Scientist: The target is a DNA alkylation repair protein from Trichococcus flocculiformis.

Target sequence: GFKSKTDTVLLEEIIKNNLNQKEFFINKAIGWSLRDFSKTNPVWVRAFISAHKDDLSSLSIREGSKYV

Starting nanobody, numbered sequentially: DVQLVESGGGLVQPGGSLRLSCAASGRISSTAPMGWFRQAPGKAREFVVAIGGGGSTADAVSLEGRFTISRDNAKNTVYLQINSLRPEDTAVYYCASVVRIGGGYYYPSNFEIYWGQGTLVTVSS

Here is the predicted structure of the unmutated complex.
């Protein structure tokens, strides 16, 4: 974990860059996981993406809806 | 109960090649998304390349295709092939895996990145 909440503007910028790289990786992983599950239950995945499109990243939606 | 063990780092000359390995054990399934990040001195850890359980890959565009990921599902191991090494590739390379830690939802907060300890790659003449 980060203890940067007491820190300078420079430290905040370093943390944001680190979080952006991690967020990309996680959002790709979420999308690929949804895509894989859609091979088993496409109806659930379609409904899940529709119900949560404001909470899911556009990257996760794009990757996850490939087969639905 | 999740372990990622990197190996293969070392000192190489500019223009050379290196192959890193990352063996996964514990609760990391053979289909878990995995990838590589790197961190140069004084810089933020940056994404390099990732591979999904179905074989789809993504790489950082700025790396010009010099970094190739592959996986051996039987050994639960991913590999990073680094070609045409440059001094700016000097960094600690971390294996990473995305593990689901929450309930039945596919939200980012229900996933966590598990990291290896890193392996140092130094590119110098």

All structures and outcomes here are computed predictions, not measurements.

The first design makes Ala50Tyr and Ala58Gln in the binder's CDR2. Ala50 touches target Phe25 and Trp32, and Ala58 touches target Lys28 and Trp32. Which direction does predicted binding move?

Colleague: Downward, so the starting nanobody remains the reference. No reliable complex emerges. Larger side chains may not fit beside target Trp32, though either mutation could be responsible.

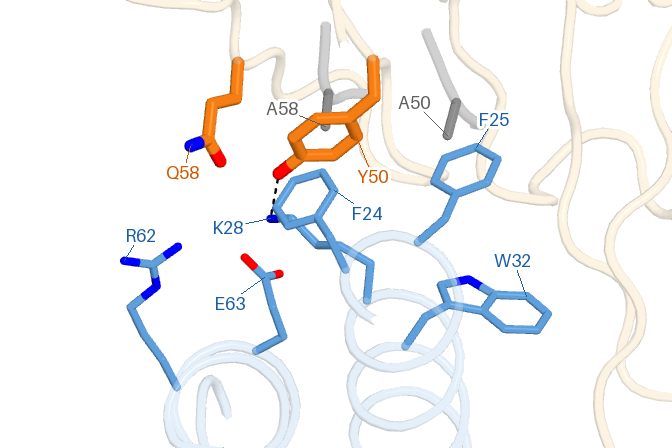
Ala50Tyr and Ala58Gln near target Phe25, Lys28 and Trp32, with old side chains gray, new ones orange and target residues blue. Each close-up shows one of several predicted models, with close polar atoms joined by dashes; the text follows the consensus of the predictions, so the two can differ.

Scientist: Binder Ser56 touches target Trp32 and hydrogen-bonds to target Arg35, while Tyr105 in CDR3 meets target Phe48. How do Ser56Arg and Tyr105Val alter recognition?

Colleague: Predicted recognition is about unchanged, and the reference stays. Arginine lies against both of serine's partners, while valine only grazes Phe48. Added packing may offset the lost hydrogen bond and the repulsion from Arg35.

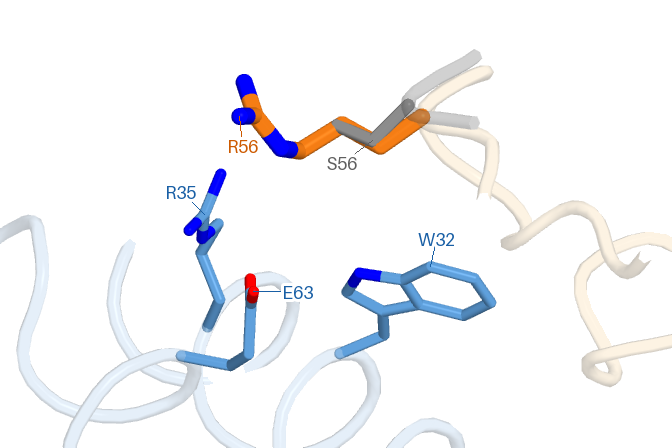
Ser56Arg beside target Trp32, Arg35 and Glu63.

Scientist: Binder Gly35 in CDR1 brushes target Phe25, and Ile51 in CDR2 brushes target Trp32. Do Gly35Gln and Ile51Val make the binder less effective?

Colleague: Yes, less effective in the prediction, with no dependable placement on the target. Glutamine may crowd Phe25 where glycine leaves room, but its effect isn't isolated.

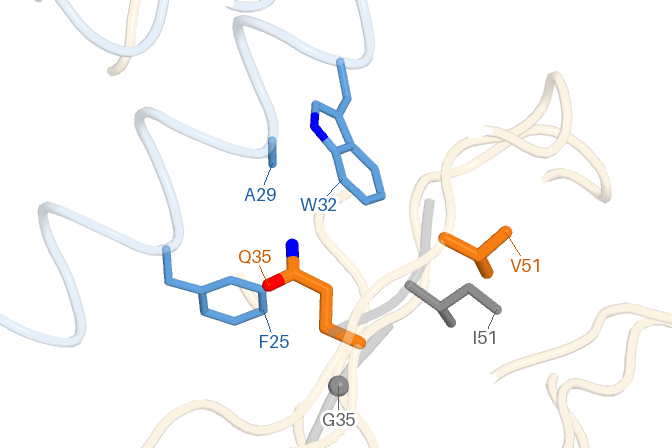
Gly35Gln and Ile51Val near target Phe25, Ala29 and Trp32.

Scientist: Ser109 in CDR3 has no lasting target contact. Would ordering Ser109Ala give me a better binder?

Colleague: No, an equivalent one is expected, so the reference stands. Alanine makes no lasting contact either, suggesting the hydroxyl contributes little.

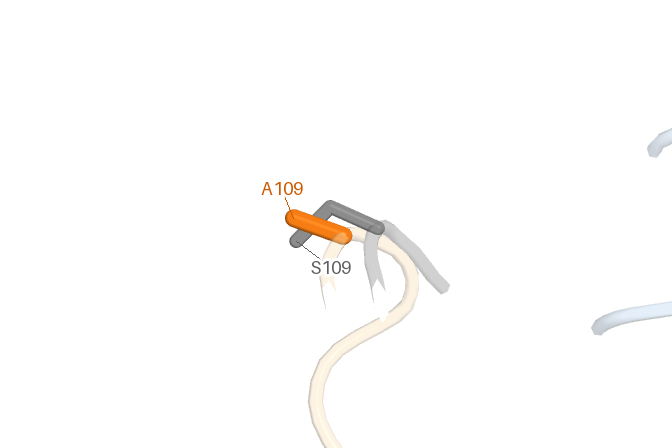
Ser109Ala, with no target residue close enough to draw.

Scientist: Pro33 in CDR1 rests on target Ala29, while Ile101 in CDR3 has no consistent partner. Which way does binding go with Pro33Ser and Ile101Arg?

Colleague: Upward in the prediction, making this the reference. Serine keeps the Ala29 contact, and arginine finds no consistent partner. Binder Tyr106, Tyr107 and Pro108 gain target Phe37, Phe48 and Leu56 respectively, though Tyr107 loses target Asp55 and its hydrogen bond to target His52. Either mutation might let CDR3 settle differently.

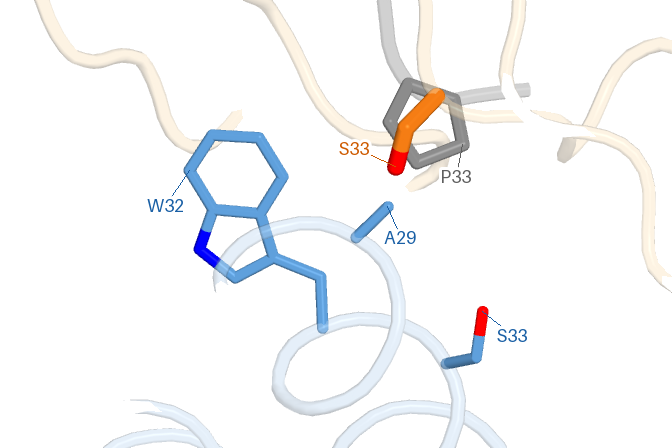
Pro33Ser near target Ala29, Trp32 and Ser33.

Scientist: Binder Ile51 skims target Trp32, and binder Tyr107 now sits against target Phe48 and His52. How do Ile51Ala and Tyr107Leu affect recognition?

Colleague: Modelled recognition improves, and both enter the reference. Each position keeps its partners. Binder Gly54 gains a backbone hydrogen bond to target Asp36, while binder Ala58 and Pro108 lose target Lys28 and Leu56 respectively. Leucine may fit more easily, or alanine may let CDR2 shift.

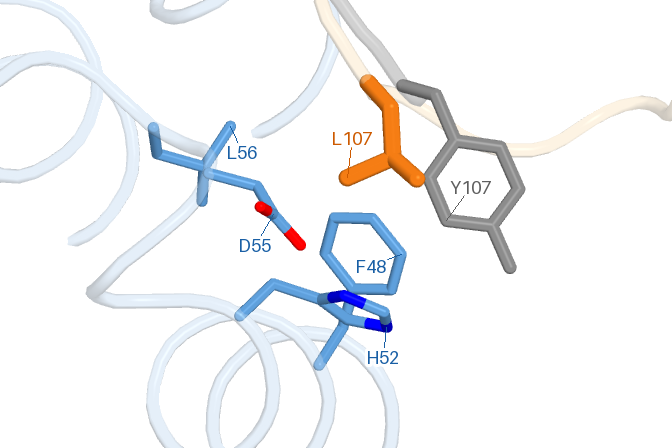
Tyr107Leu near target Phe48, His52, Asp55 and Leu56.

Scientist: Binder Tyr106 nestles among target Ser33, Leu34, Phe37, Trp44 and Phe48, and binder Pro108 touches target Ile30. Do Tyr106Asp and Pro108Tyr render the binder less effective?

Colleague: Yes, it is predicted to be far less effective. Aspartate holds no stable contact, the new tyrosine meets target His52, and binder Gly54 loses its hydrogen bond. A charge probably suits that largely hydrophobic pocket poorly, and losing proline may also reshape the loop.

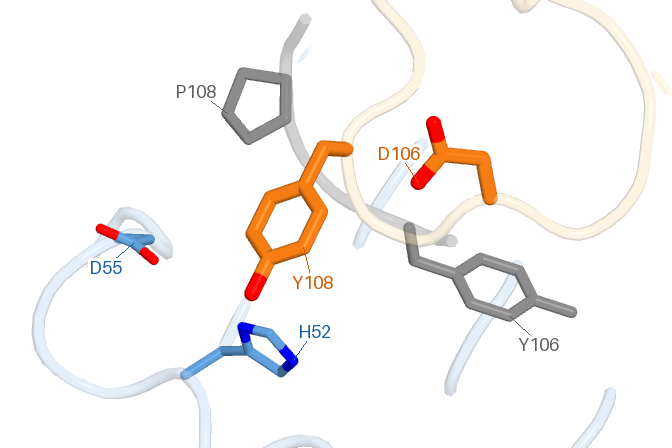
Tyr106Asp and Pro108Tyr near target His52 and Asp55, with the old binder laid onto the new pose.

Scientist: Would Gly54Ala with Tyr106His give me a better binder? They change the glycine bonded to target Asp36 and that same pocket tyrosine.

Colleague: No, a worse one is predicted. Alanine only grazes Asp36, and histidine shifts to target Phe48, His52, Asp55 and Leu56. The backbone bond may need glycine's flexibility, and a smaller, more polar ring may fill the pocket poorly.

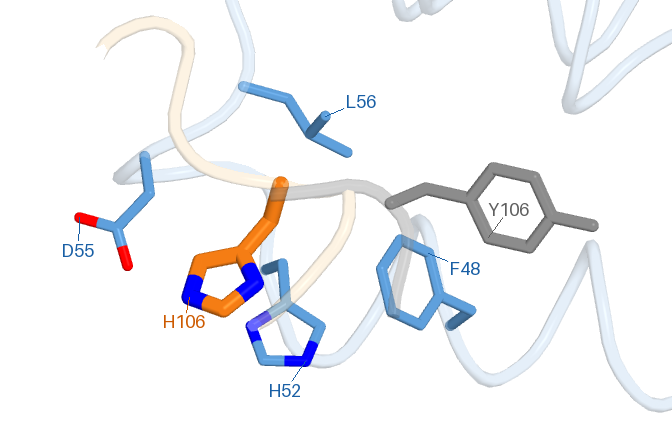
Tyr106His near target Phe48, His52, Asp55 and Leu56, with the old binder laid onto the new pose.

Scientist: Binder Ala51 hardly reaches target Trp32, while Val98 in CDR3 contacts target Phe25, Ile26 and Ala29. Where does binding move with Ala51Ile and Val98Phe?

Colleague: Sharply downward in the prediction, with no trustworthy pose. Earlier references accommodate Ile51, so crowding by phenylalanine is the likelier cause.

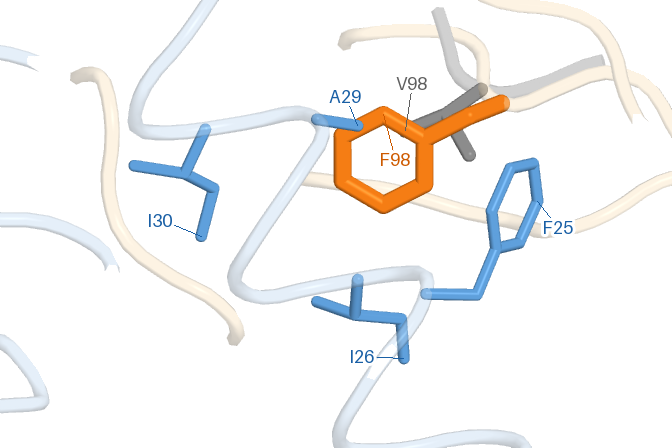
Val98Phe near target Phe25, Ile26, Ala29 and Ile30.

Scientist: In CDR3, Ala96 touches target Phe25, and Tyr105 now just brushes target Phe48. What do Ala96Leu and Tyr105Ser do to recognition?

Colleague: Computed recognition worsens. Leucine contacts Phe25 and serine contacts Phe48, but binder Phe47 and Ile113 both lose Phe25. The bulkier leucine may displace its neighbours from that ring.

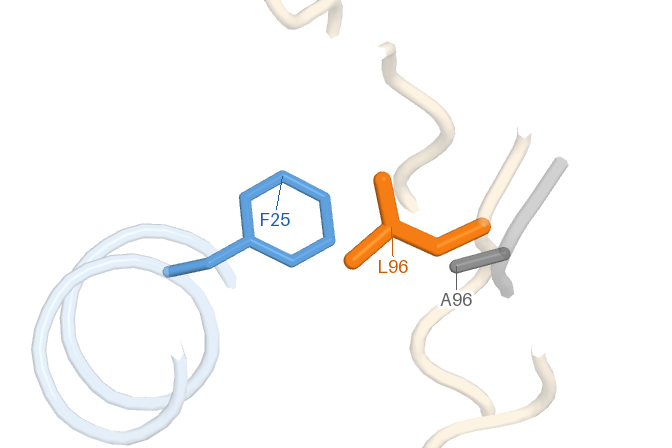
Ala96Leu beside target Phe25.

Scientist: Binder Ser56 lies on target Trp32 and hydrogen-bonds to target Arg35, while binder Tyr106 fills its hydrophobic pocket. Do Ser56Phe and Tyr106Ser leave the binder less effective?

Colleague: Yes, less effective, as modelled. Phenylalanine touches target Trp32, Arg35, Asp36 and Tyr67, but the hydrogen bonds to Arg35 and Asp36 disappear. Serine sits by target Phe48 and Leu56 and hydrogen-bonds to target His52. Emptying the pocket plausibly costs more than these contacts return, though both mutations may contribute.

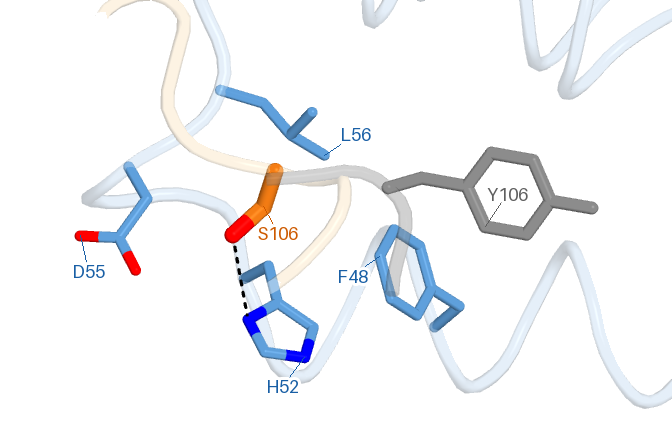
Tyr106Ser near target Phe48, His52, Asp55 and Leu56, with the old binder laid onto the new pose.

Scientist: Binder Ser33 rests on target Ala29, and binder Pro108 on target Ile30. Would ordering Ser33Ala with Pro108Thr give me a better binder?

Colleague: No, a far worse one is expected. Alanine adds target Trp32 and threonine hydrogen-bonds to target Asp55, but binder Tyr106 loses target Ser33 and Leu34. The new bonds apparently cannot make up for looser pocket packing, though neither mutation is tested alone.

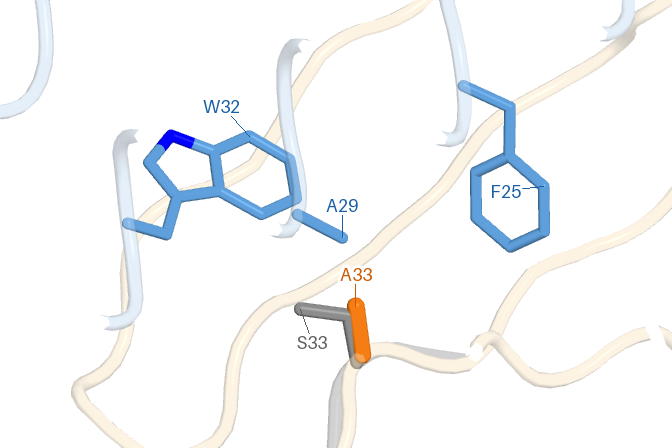
Ser33Ala near target Phe25, Ala29 and Trp32.

Scientist: Binder Gly35 and Tyr105 only skim target Phe25 and Phe48, respectively. Which direction does binding take with Gly35Arg and Tyr105Phe?

Colleague: Steeply downward in the prediction, and the complex is too uncertain to read contacts from. Both designs that lengthen residue 35 fare poorly, which suggests there is little room beside Phe25.

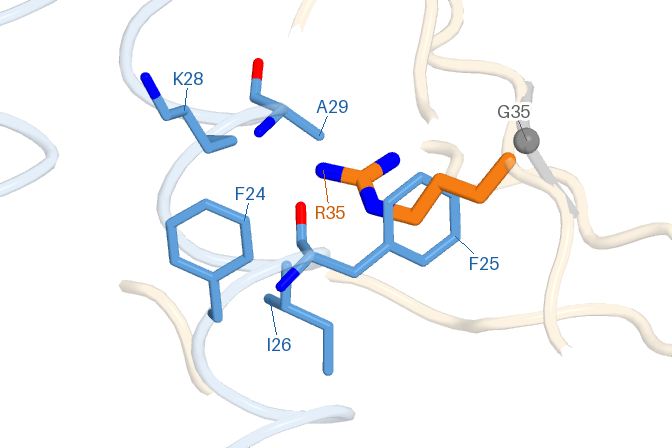
Gly35Arg near target Phe24, Phe25 and Ala29, with the variant laid onto the earlier design's pose.

Scientist: Ile113 in CDR3 leans on target Phe25. How does Ile113Gly alone alter recognition?

Colleague: Predicted recognition becomes much worse, with no reliable binding arrangement. Glycine removes the whole hydrophobic side chain, which probably helps enclose Phe25, and may also loosen the loop.

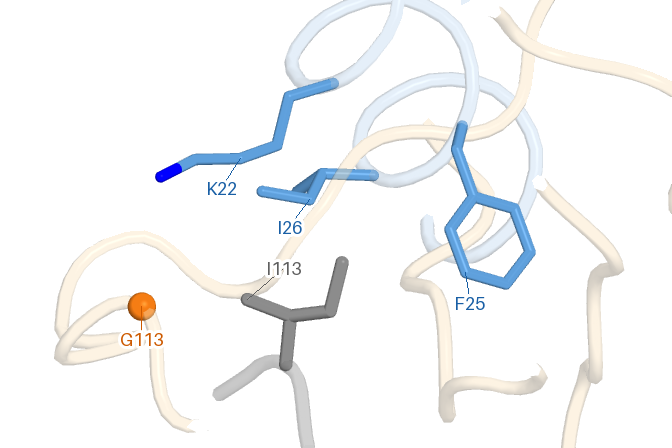
Ile113Gly near target Lys22, Phe25 and Ile26, with the variant laid onto the earlier design's pose.

Scientist: Ser56Arg and Ala96Leu now come together, replacing the serine at target Trp32 and Arg35 and the alanine at target Phe25. Is the binder less effective?

Colleague: Yes, far less by the prediction. Arginine touches Trp32 and Arg35, bringing two positive charges together. Leucine meets Phe25, and binder Phe47 again loses that ring. Since the earlier design with Ser56Arg comes out level, leucine is the stronger suspect, though repulsion may add to the cost.

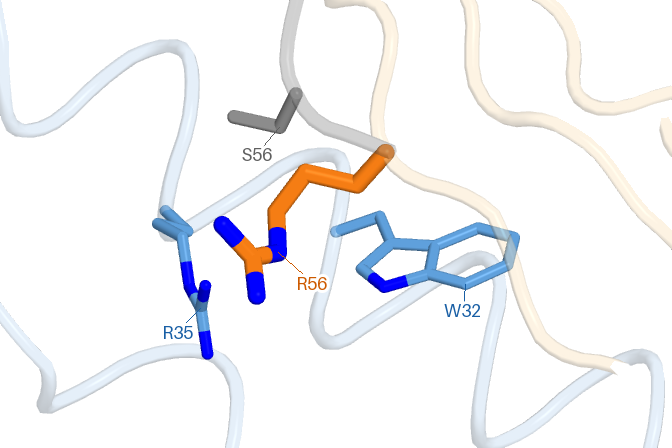
Ser56Arg beside target Trp32 and Arg35.

Scientist: Ile28 in CDR1 makes no persistent contact with the target. Would Ile28Thr give me a better binder than I have now?

Colleague: Yes, a better one is predicted, and it becomes the reference. Threonine has no persistent partner either, but binder Ser33 gains target Phe25, and framework Arg45 gains a backbone hydrogen bond to target Asn18. The effect seems indirect, and the contacts don't show how it arises.

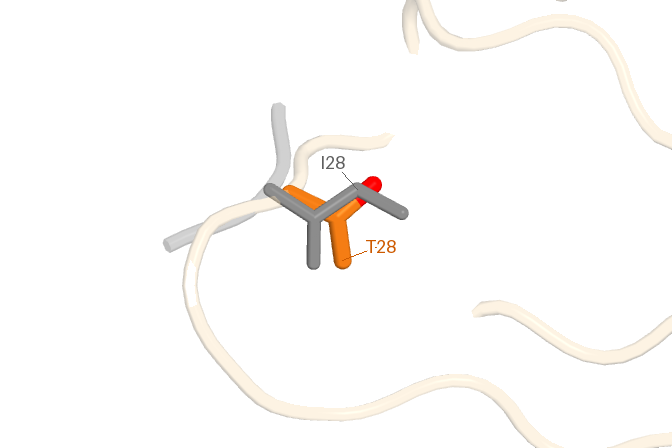
Ile28Thr, with no target residue close enough to draw.

Scientist: Binder Ser33 now touches target Phe25 and Ala29, and binder Leu107 touches target Phe48, His52 and Leu56. Which way does binding move with Ser33Pro and Leu107Tyr, which restore the starting residues?

Colleague: Downward, as computed. Proline loses Phe25, and tyrosine loses Leu56, which binder Pro108 picks up. At least one of the serine and leucine seems to fit better than its predecessor, but this pair cannot tell us which.

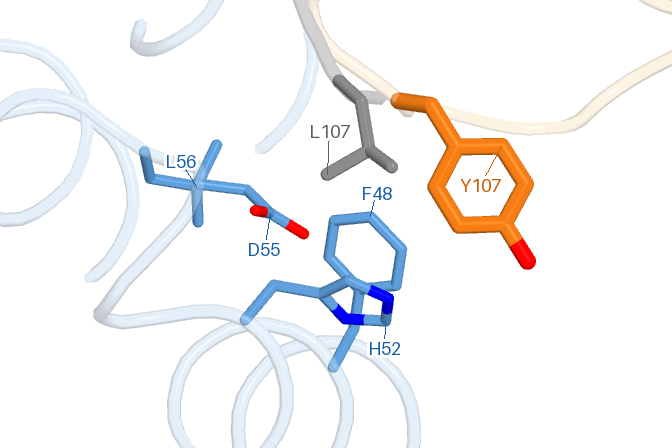
Leu107Tyr near target Phe48, His52, Asp55 and Leu56.

Scientist: In CDR2, Gly53 grazes target Asp36 and Thr57 grazes target Trp32. How do Gly53Asp and Thr57Val change recognition?

Colleague: Modelled recognition worsens. Both contacts remain faint, while binder Ser33 trades target Phe25 and Ala29 for Trp32, and binder Phe37 loses target Lys22. Aspartate near Asp36 may be repelled, or either mutation may reshape the loop.

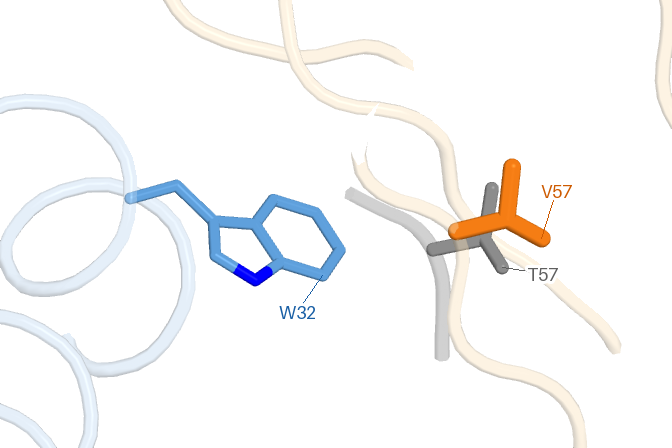
Thr57Val beside target Trp32.

Scientist: Which design is best overall?

Colleague: The one carrying Ile28Thr, Pro33Ser, Ile51Ala, Ile101Arg and Tyr107Leu. It is predicted to bind far better than the start, and its interface is modelled with confidence.

Final sequence: DVQLVESGGGLVQPGGSLRLSCAASGRTSSTASMGWFRQAPGKAREFVVAAGGGGSTADAVSLEGRFTISRDNAKNTVYLQINSLRPEDTAVYYCASVVRRGGGYYLPSNFEIYWGQGTLVTVSS

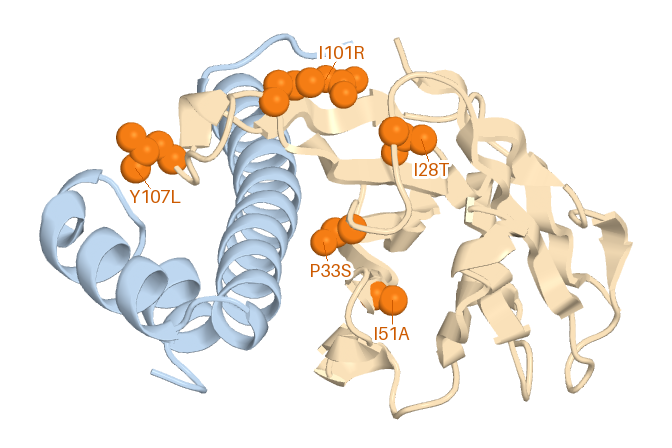
The final complex, with the target pale blue, the binder pale orange and side chains that differ from the start as orange spheres.

Scientist: What does this target want from a binder?

Colleague: The predictions favor a snug hydrophobic enclosure for target Phe25, built from binder Phe37, Phe47, Val98 and Ile113, with small residues at binder positions 35, 50 and 96. In CDR3, they favor Tyr106 in the pocket around target Leu34 and Trp44, Leu107 against target Phe48, and Pro108 on target Ile30. In CDR2, Gly54 and Ser56 supply hydrogen bonds to target Asp36 and Arg35. Threonine is preferred to isoleucine at binder position 28, despite having no direct partner.

They argue against adding bulk around target Phe25, removing the side chain of binder Ile113, or replacing binder Tyr106 with something smaller and polar, although most of this evidence comes from paired mutations.